Fitting a nanobody to a largely nonpolar site on a bacterial monooxygenase

A protein surface built from alanine, proline, valine and phenylalanine offers few side chains for hydrogen bonding. A binder must cover the nonpolar atoms closely, while finding partners for any polar groups that it takes away from water. This was the problem posed by a site on an antibiotic biosynthesis monooxygenase from Bacillota, where helices, strands and a loop lay together with only a scattering of polar side chains. The binder was a nanobody, a single antibody domain with three variable loops called CDR1, CDR2 and CDR3.

The target sequence, which may be one domain of the protein, was: MIRVVATFTLKPGHVQEAVEMVRELVELTRREAGCAAYDLAQSTKDEDVLVVLEAWESQAHLDAHSASAHFTAIVPRLAALCAVPPVVDTFTQLI

The starting nanobody was: QVQLVESGGGLVQPGRSLRLSCAASGYISRMFAMAWYRQAPGKQRELVASIAPSGSANYADSVKGRFTISRDNGKNTVYLQMNSLKPEDTAVYYCNVPNSDYWGQGTQVTVSS

Predicted complex (target, then binder):
């Protein structure tokens, strides 16, 4: 299981717009082969910090996701709402 | 604001090598698959190589064993090392994000005696 934390630090006042974009991304991504989890969450300490918490059955499934039409169409628009470039951290699940 | 800029093309003799570079916006090289395409005069654009964020690479049969795609996330750059160049490799080479409309302007590679 590959786990992913994608962090989007938004410019002020853009949370609602970002959530609307990510709703479509989440819907389409959850239909992908090997997607075990794909969830949007907001930081309890900074309302402008959103994370996508992901689980993929394999590296190959995650690689296919990064080339998907919905990813390449939506993520650049979401990144344009960010104050800093998005940060993606990947993990091999141990427990 | 996706930006892809190719460089490294040129005129070389058969059997020689070139390395192409694609400078990408920082988040692009870390988050998306990247690809090289080429288009020879009068032909359709064809996939040459692709690389996933994990580093897993795929190649067209015509370039396997001669070309290597790689990425340097610290420099936000994707490379195509082209060895043992043949006249048939003559084309404009484009950097692309697969399954998107994001393309570079292209760099010319000419392999001729």
């Amino acid at each position: 299981m590959i786990r992913v934390v994608a962090t989007f630090t938004l410019k002020p006042g853009h949370v609602q717009e970002a959530v609307e974009m990510v709703r479509e991304l989440v819907e389409l991504t959850r239909r992908e082969a090997g997607c075990a989890a794909y969830d949007l969450a907001q930081s309890t300490k900074d309302e402008d910090v959103l994370v996508v918490l992901e689980a993929w059955e394999s590296q190959a499934h995650l690689d296919a996701h990064s080339a998907s039409a919905h990813f390449t169409a939506i993520v650049p628009r979401l990144a344009a709402l960010c104050a800093v470039p998005p940060v993606v951290d990947t993990f091999t699940q141990l427990i | 604001q996706v930006q892809l800029v190719e460089s490294g093309g040129g005129l070389v003799q058969p059997g020689r090598s070139l390395r192409l570079s694609c400078a990408a916006s920082g988040y692009i090289s870390r988050m998306f698959a990247m690809a090289w395409y080429r288009q020879a005069p009068g032909k359709q654009r064809e996939l040459v190589a692709s690389i996933a964020p994990s580093g897993s690479a795929n190649y067209a049969d015509s370039v396997k064993g001669r070309f290597t795609i790689s990425r340097d996330n610290g420099k936000n750059t994707v490379y195509l090392q082209m060895n043992s160049l043949k006249p048939e490799d003559t084309a404009v080479y484009y950097c692309n994000v697969p399954n998107s409309d994001y393309w570079g302007q292209g760099t010319q590679v000419t392999v001729s005696s």

Residues were numbered sequentially along each chain, without an antibody numbering scheme. Every structure and every verdict on binding came from computation, and none was measured.

In the starting model, the nanobody's CDR1 covered the nonpolar patch. Its Tyr27 lay against the target's Pro76, Ala79 and Pro86, its Met31 against Phe71, Val75, Pro86 and Val88, and its Phe32 against Phe71, Thr72, Val75 and Pro76. In CDR2, Ser54 touched the target's Gln59 and hydrogen bonded to Asp63. In CDR3, Asn99 hydrogen bonded to the backbone of the target's Ala67 and, through its own backbone, to Thr72. Each round made one substitution in the incumbent, the best nanobody so far, and compared the variant with it.

The first round put tyrosine in place of Phe32 in CDR1, and predicted affinity decreased sharply. The phenylalanine had rested on the target's Phe71, Thr72, Val75 and Pro76, whereas the variant could not be placed on the target with confidence. Tyrosine differs only by a hydroxyl at the tip of the ring, so this mostly nonpolar spot probably lacked either room or a partner for that group. The starting design remained the incumbent.

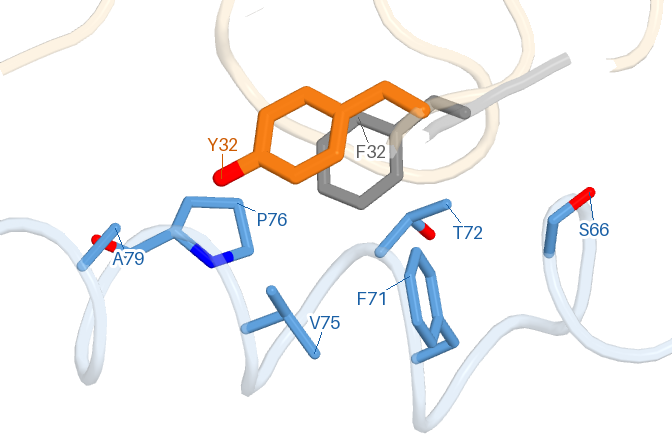
Tyrosine (orange) in place of the nanobody's Phe32 (gray), with target residues in blue, including Phe71, Thr72, Val75 and Pro76. Here and below, any dashes link polar atoms that lie close in one sampled model; some don't hold up in repeat predictions, and the text doesn't count them.

Leucine in place of Met34, also in CDR1, was favored by the calculation. Neither side chain made a consistent contact with the target, so the contacts did not explain the gain. This position usually points into a nanobody's core, where a branched, less flexible leucine might have steadied the neighboring loop. The Leu34 variant became the incumbent.

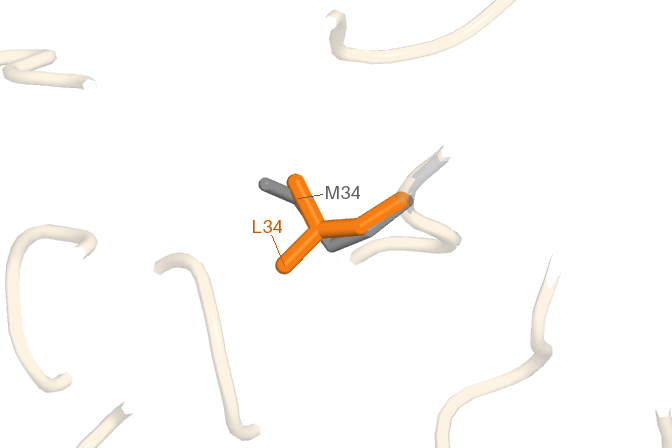
Leucine in place of the nanobody's Met34, with no target residue near enough to be drawn.

With tyrosine in place of Pro98 in CDR3, predicted affinity was essentially unchanged. The proline had only grazed the target's Ala67 and Thr72, while the tyrosine settled against Ala67. Any benefit from that firmer contact may have been offset by losing the proline ring, which restrains the backbone. The incumbent kept Pro98.

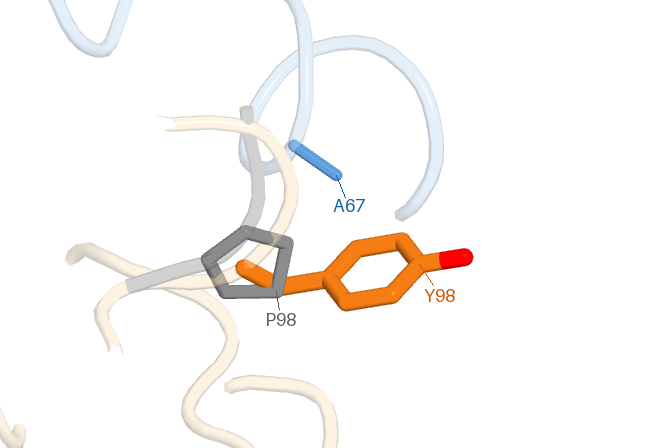
Tyrosine in place of the nanobody's Pro98, beside the target's Ala67.

Round four tested proline in place of Phe32 and gave a much poorer predicted binder. No reliable bound arrangement emerged. Proline's small ring could hardly have covered what phenylalanine had covered across the target's Phe71, Thr72, Val75 and Pro76, and it may also have distorted CDR1. The substitution was discarded.

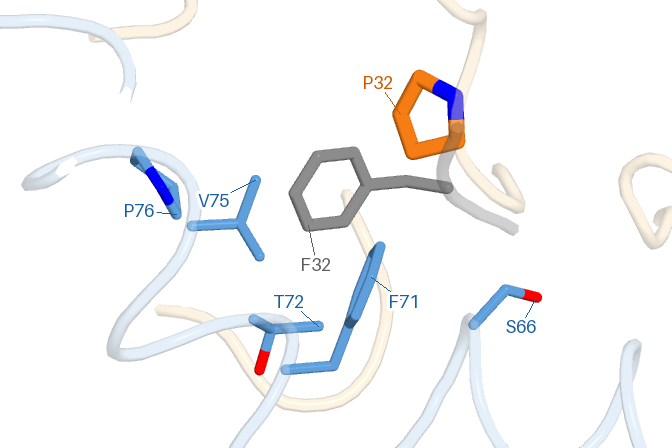
Proline in place of the nanobody's Phe32, with the variant overlaid on the earlier design's pose near the target's Phe71, Thr72, Val75 and Pro76.

Leucine in place of Val97 in CDR3 outperformed the incumbent in silico. The valine had touched the target's Thr72, and the leucine had no lasting target contact, but its surroundings gained. The nanobody's Ala33 formed a backbone-to-backbone hydrogen bond with the target's Ser66, Pro98 came to rest on the target's Ala67, and Asn99 reached the target's Ala69. The benefit therefore seemed indirect, perhaps a reseating of the loops along this helical stretch. The new incumbent carried both Leu34 and Leu97.

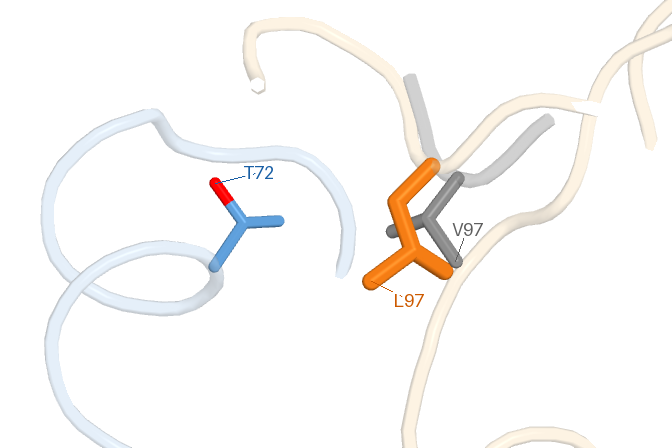
Leucine in place of the nanobody's Val97, near the target's Thr72.

In this new background, tyrosine in place of Pro98 was tried again, and it was disfavored by the calculation. Both residues lay against the target's Ala67. With tyrosine, the nanobody's Leu97 touched the target's Thr72, but the backbone hydrogen bond from Ala33 to the target's Ser66 disappeared. A substitution that had been neutral earlier was now costly, plausibly because there was a better loop arrangement to disturb. Pro98 stayed.

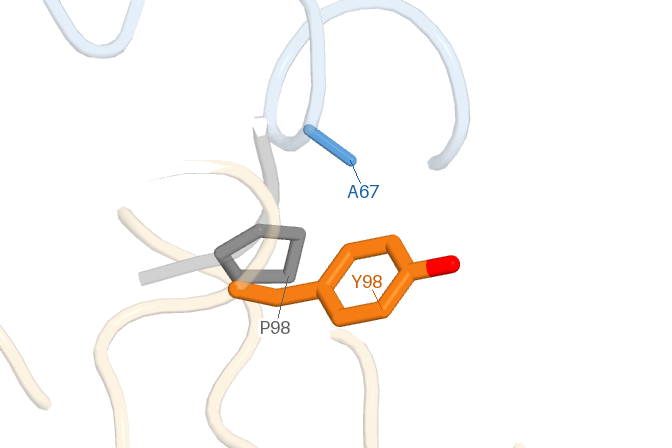
Tyrosine in place of Pro98 in the Leu97 nanobody, beside the target's Ala67.

Round seven placed leucine at the position of Tyr27 in CDR1, making the nanobody far less likely to bind, by the model. Tyrosine had spanned the target's Pro76, Ala79 and Pro86, but leucine reached only Pro76. The nanobody's Ile28 and Leu97 picked up the target's Pro85 and Thr72, respectively, while Met31 lost the target's Phe71 and Pro98 lost Ala67. Aromatic faces stack well on proline rings, and a smaller aliphatic group apparently could not bridge the same surface. The incumbent was retained.

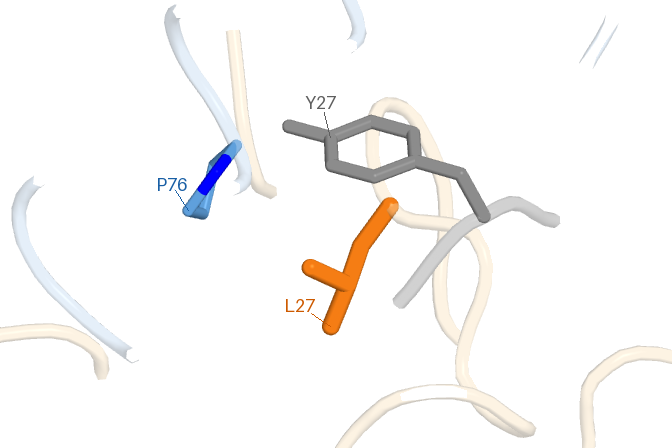
Leucine in place of the nanobody's Tyr27 near the target's Pro76, with the old binder overlaid on the new pose.

Isoleucine in place of Tyr27 underperformed in silico, though by less than leucine had. It too kept the target's Pro76 and gave up Ala79 and Pro86. Again the nanobody's Ile28 met the target's Pro85 and Met31 left the target's Phe71, but the contact between Pro98 and the target's Ala67 survived, which may account for the milder loss. Tyr27 was kept.

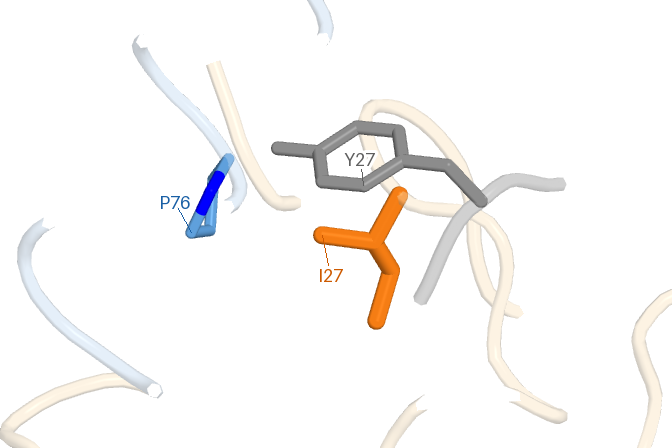
Isoleucine in place of the nanobody's Tyr27 near the target's Pro76, with the old binder overlaid on the new pose.

Alanine in place of Ser56 in CDR2 was neither favored nor disfavored by the calculation. Both side chains merely brushed the target's Asp63, suggesting that the serine hydroxyl did little at this edge of the interface. With nothing gained, the incumbent stood.

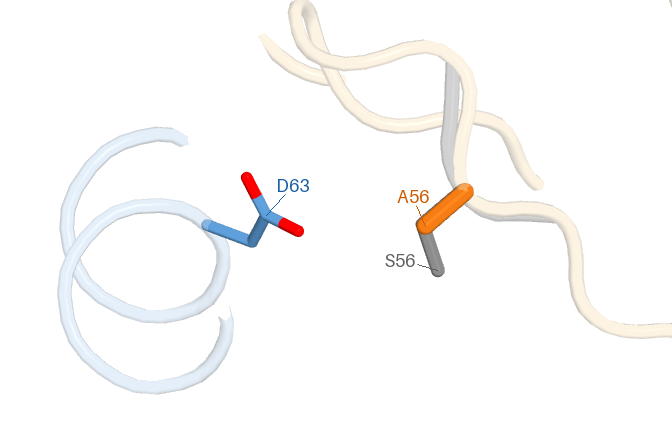
Alanine in place of the nanobody's Ser56, near the target's Asp63.

When round ten put tryptophan in place of Tyr102 in CDR3, predicted affinity decreased. In the incumbent, the tyrosine made only glancing contact with the target's Thr72 and Pro76, and the tryptophan kept just the light touch on Thr72. The larger ring thus added no packing, although such faint contacts explained little of the decline. The variant was set aside.

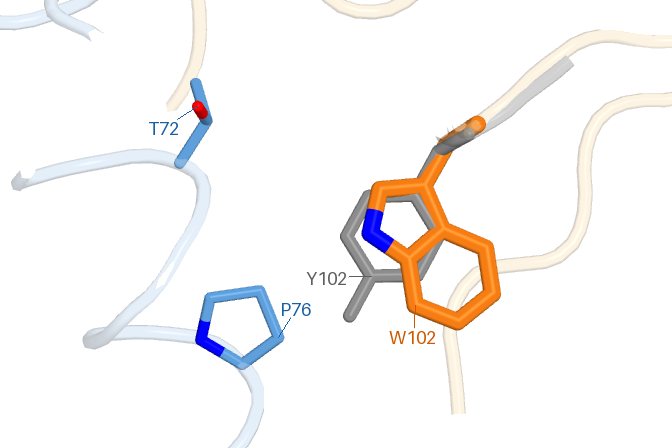
Tryptophan in place of the nanobody's Tyr102, near the target's Thr72 and Pro76.

Histidine in place of Ser54 in CDR2 gave a poorer predicted binder. Serine had lain against the target's Gln59 and hydrogen bonded to Asp63. Histidine preserved both interactions and added a hydrogen bond to Gln59, so the contacts alone would have suggested a gain. The bulkier ring may have fitted awkwardly, and a new hydrogen bond need not repay the cost of removing polar groups from water. Ser54 remained.

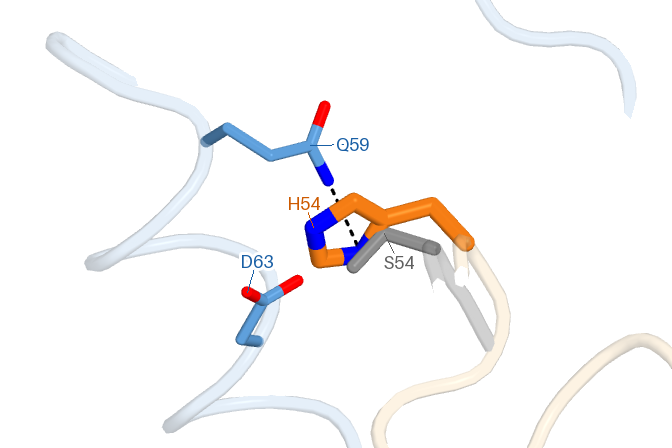
Histidine in place of the nanobody's Ser54, beside the target's Gln59 and Asp63.

Glutamine in place of Ser54 was strongly disfavored by the calculation. It still touched the target's Gln59, but the hydrogen bond to Asp63 was gone. Glutamine can donate hydrogen bonds, yet its longer chain probably carried the donor away from where serine had held it. Together with the histidine result, this suggested that both small size and the bond to the aspartate mattered. The incumbent did not change.

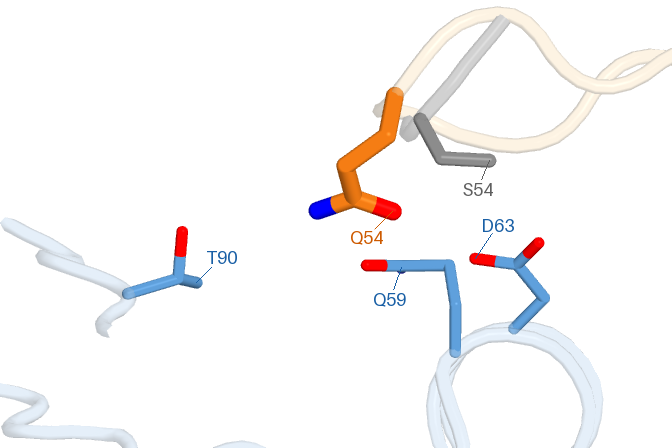
Glutamine in place of the nanobody's Ser54, with the target's Gln59, Asp63 and Thr90.

Round thirteen introduced valine in place of Ser100 in CDR3, and the variant underperformed by a wide margin in silico. Serine had scarcely met the target's Thr72, whereas valine pressed against both Thr72 and Ala73. The added contact did not explain the loss. One possibility was that a side chain branched so near the backbone strained the loop beside the hydrogen-bonding Asn99. The serine was retained.

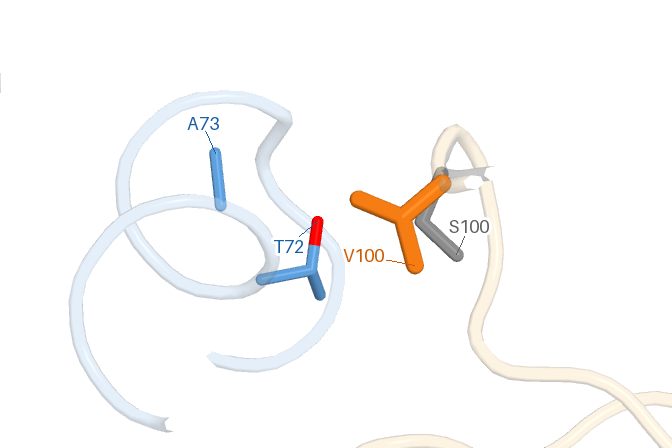
Valine in place of the nanobody's Ser100, beside the target's Thr72 and Ala73.

With isoleucine in place of Phe32, the nanobody was much less likely to bind, by the model. Isoleucine touched the same target residues, Phe71, Thr72, Val75 and Pro76. New contacts even appeared, from the nanobody's Tyr27 to the target's Pro85, from Ile28 to the target's Pro76, and through a hydrogen bond from the Pro98 backbone to the target's Thr72. The list of partners thus gave no reason for the drop. Taken with tyrosine and proline, the result suggested a need for phenylalanine's flat, wholly nonpolar ring, which the incumbent kept.

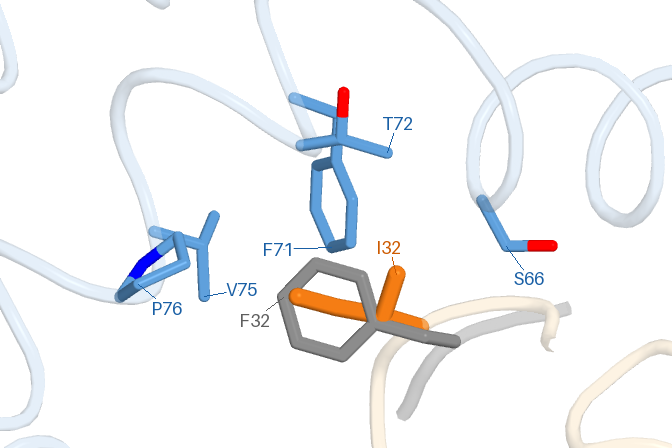
Isoleucine in place of the nanobody's Phe32, among the target's Phe71, Thr72, Val75 and Pro76.

Phenylalanine in place of Ser54 caused a large decrease in predicted affinity. Where serine had engaged the target's Gln59 and Asp63, the variant yielded no dependable model of the complex. Its bulky ring had no hydrogen bond donor to offer the aspartate, consistent with a position suited to a small polar residue. It was not carried forward.

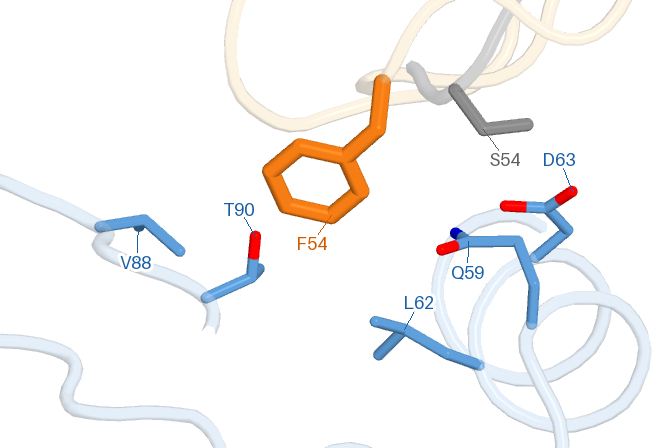
Phenylalanine in place of the nanobody's Ser54, with the target's Gln59, Leu62, Asp63, Val88 and Thr90.

In round sixteen, tryptophan in place of Met31 in CDR1 was a poorer predicted binder. The incumbent's methionine lay against the target's Phe71, Pro86 and Val88, and tryptophan extended this to Ala6, Phe8 and Val75. However, the nanobody's Ala33 lost its backbone hydrogen bond with the target's Ser66, and Pro98 parted from the target's Ala67. The rigid ring may have won local packing by shifting the nanobody off its other supports. Met31 stayed.

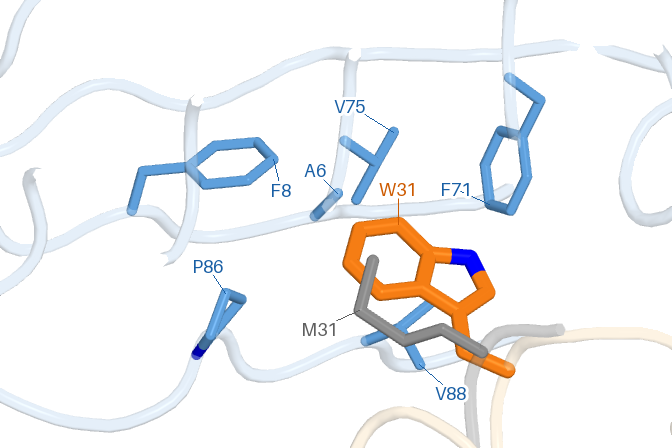
Tryptophan in place of the nanobody's Met31, among the target's Ala6, Phe8, Phe71, Val75, Pro86 and Val88.

Aspartate in place of Tyr27 was heavily disfavored by the calculation. It exchanged the target's Pro76, Ala79 and Pro86 for Pro85 alone, and the nanobody's Pro98 lost the target's Ala67. A short, charged side chain presumably could neither span this nonpolar surface nor find a partner on it. The incumbent held.

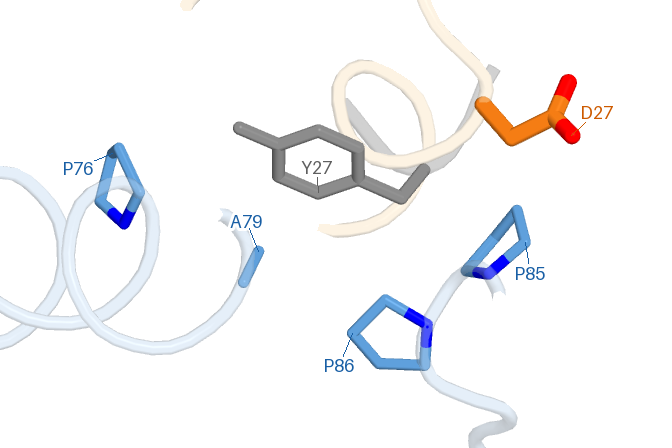
Aspartate in place of the nanobody's Tyr27, with the target's Pro76, Ala79, Pro85 and Pro86.

Methionine in place of Tyr27 greatly underperformed in silico. Although long and nonpolar, it too touched only the target's Pro85, abandoning Pro76, Ala79 and Pro86. Every replacement tried here had lost Ala79 and Pro86, which pointed to the breadth of the aromatic ring as the useful property. Tyr27 was retained.

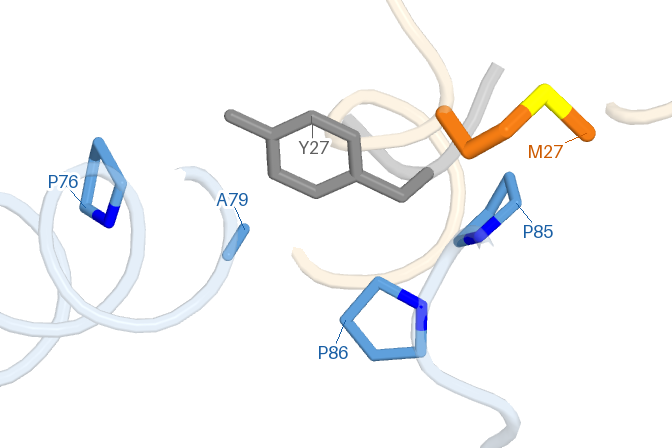
Methionine in place of the nanobody's Tyr27, with the target's Pro76, Ala79, Pro85 and Pro86.

The best design overall carried leucine in place of Met34 and leucine in place of Val97. It was a far better predicted binder than the starting nanobody, although its modelled interface was only moderately confident.

Its sequence was: QVQLVESGGGLVQPGRSLRLSCAASGYISRMFALAWYRQAPGKQRELVASIAPSGSANYADSVKGRFTISRDNGKNTVYLQMNSLKPEDTAVYYCNLPNSDYWGQGTQVTVSS

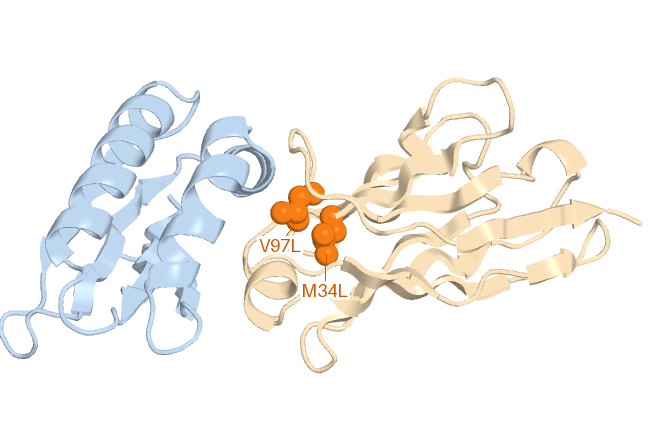
The whole final complex, with the target in pale blue, the nanobody in pale orange and the side chains changed from the start as orange spheres.

On the nonpolar part of this target, the predictions favored aromatic rings at two CDR1 positions: phenylalanine at 32, against the target's Phe71, Thr72, Val75 and Pro76, and tyrosine at 27, across Pro76, Ala79 and Pro86. At position 31, flexible methionine was preferred to tryptophan beside the target's Phe71, Pro86 and Val88. On the polar side, they favored a small hydrogen bond donor, serine, at position 54 facing the target's Asp63. The best model also joined the nanobody's Ala33 to the target's Ser66, Pro98 to Ala67, and Asn99 to Ala67, Ala69 and Thr72, though positions 33 and 99 were never varied. Leucine was favored at positions 34 and 97, apparently as support for the loops that touched the target.

The predictions argued against nonaromatic residues at nanobody positions 27 and 32, a hydroxyl on the ring at 32, and larger side chains at 31, 54, 100 and 102, as well as tyrosine at 98 once Leu97 was present. Extra contacts repeatedly failed to raise predicted affinity, and the calculation instead favored keeping the existing rings and hydrogen bonds while adjusting the residues behind them.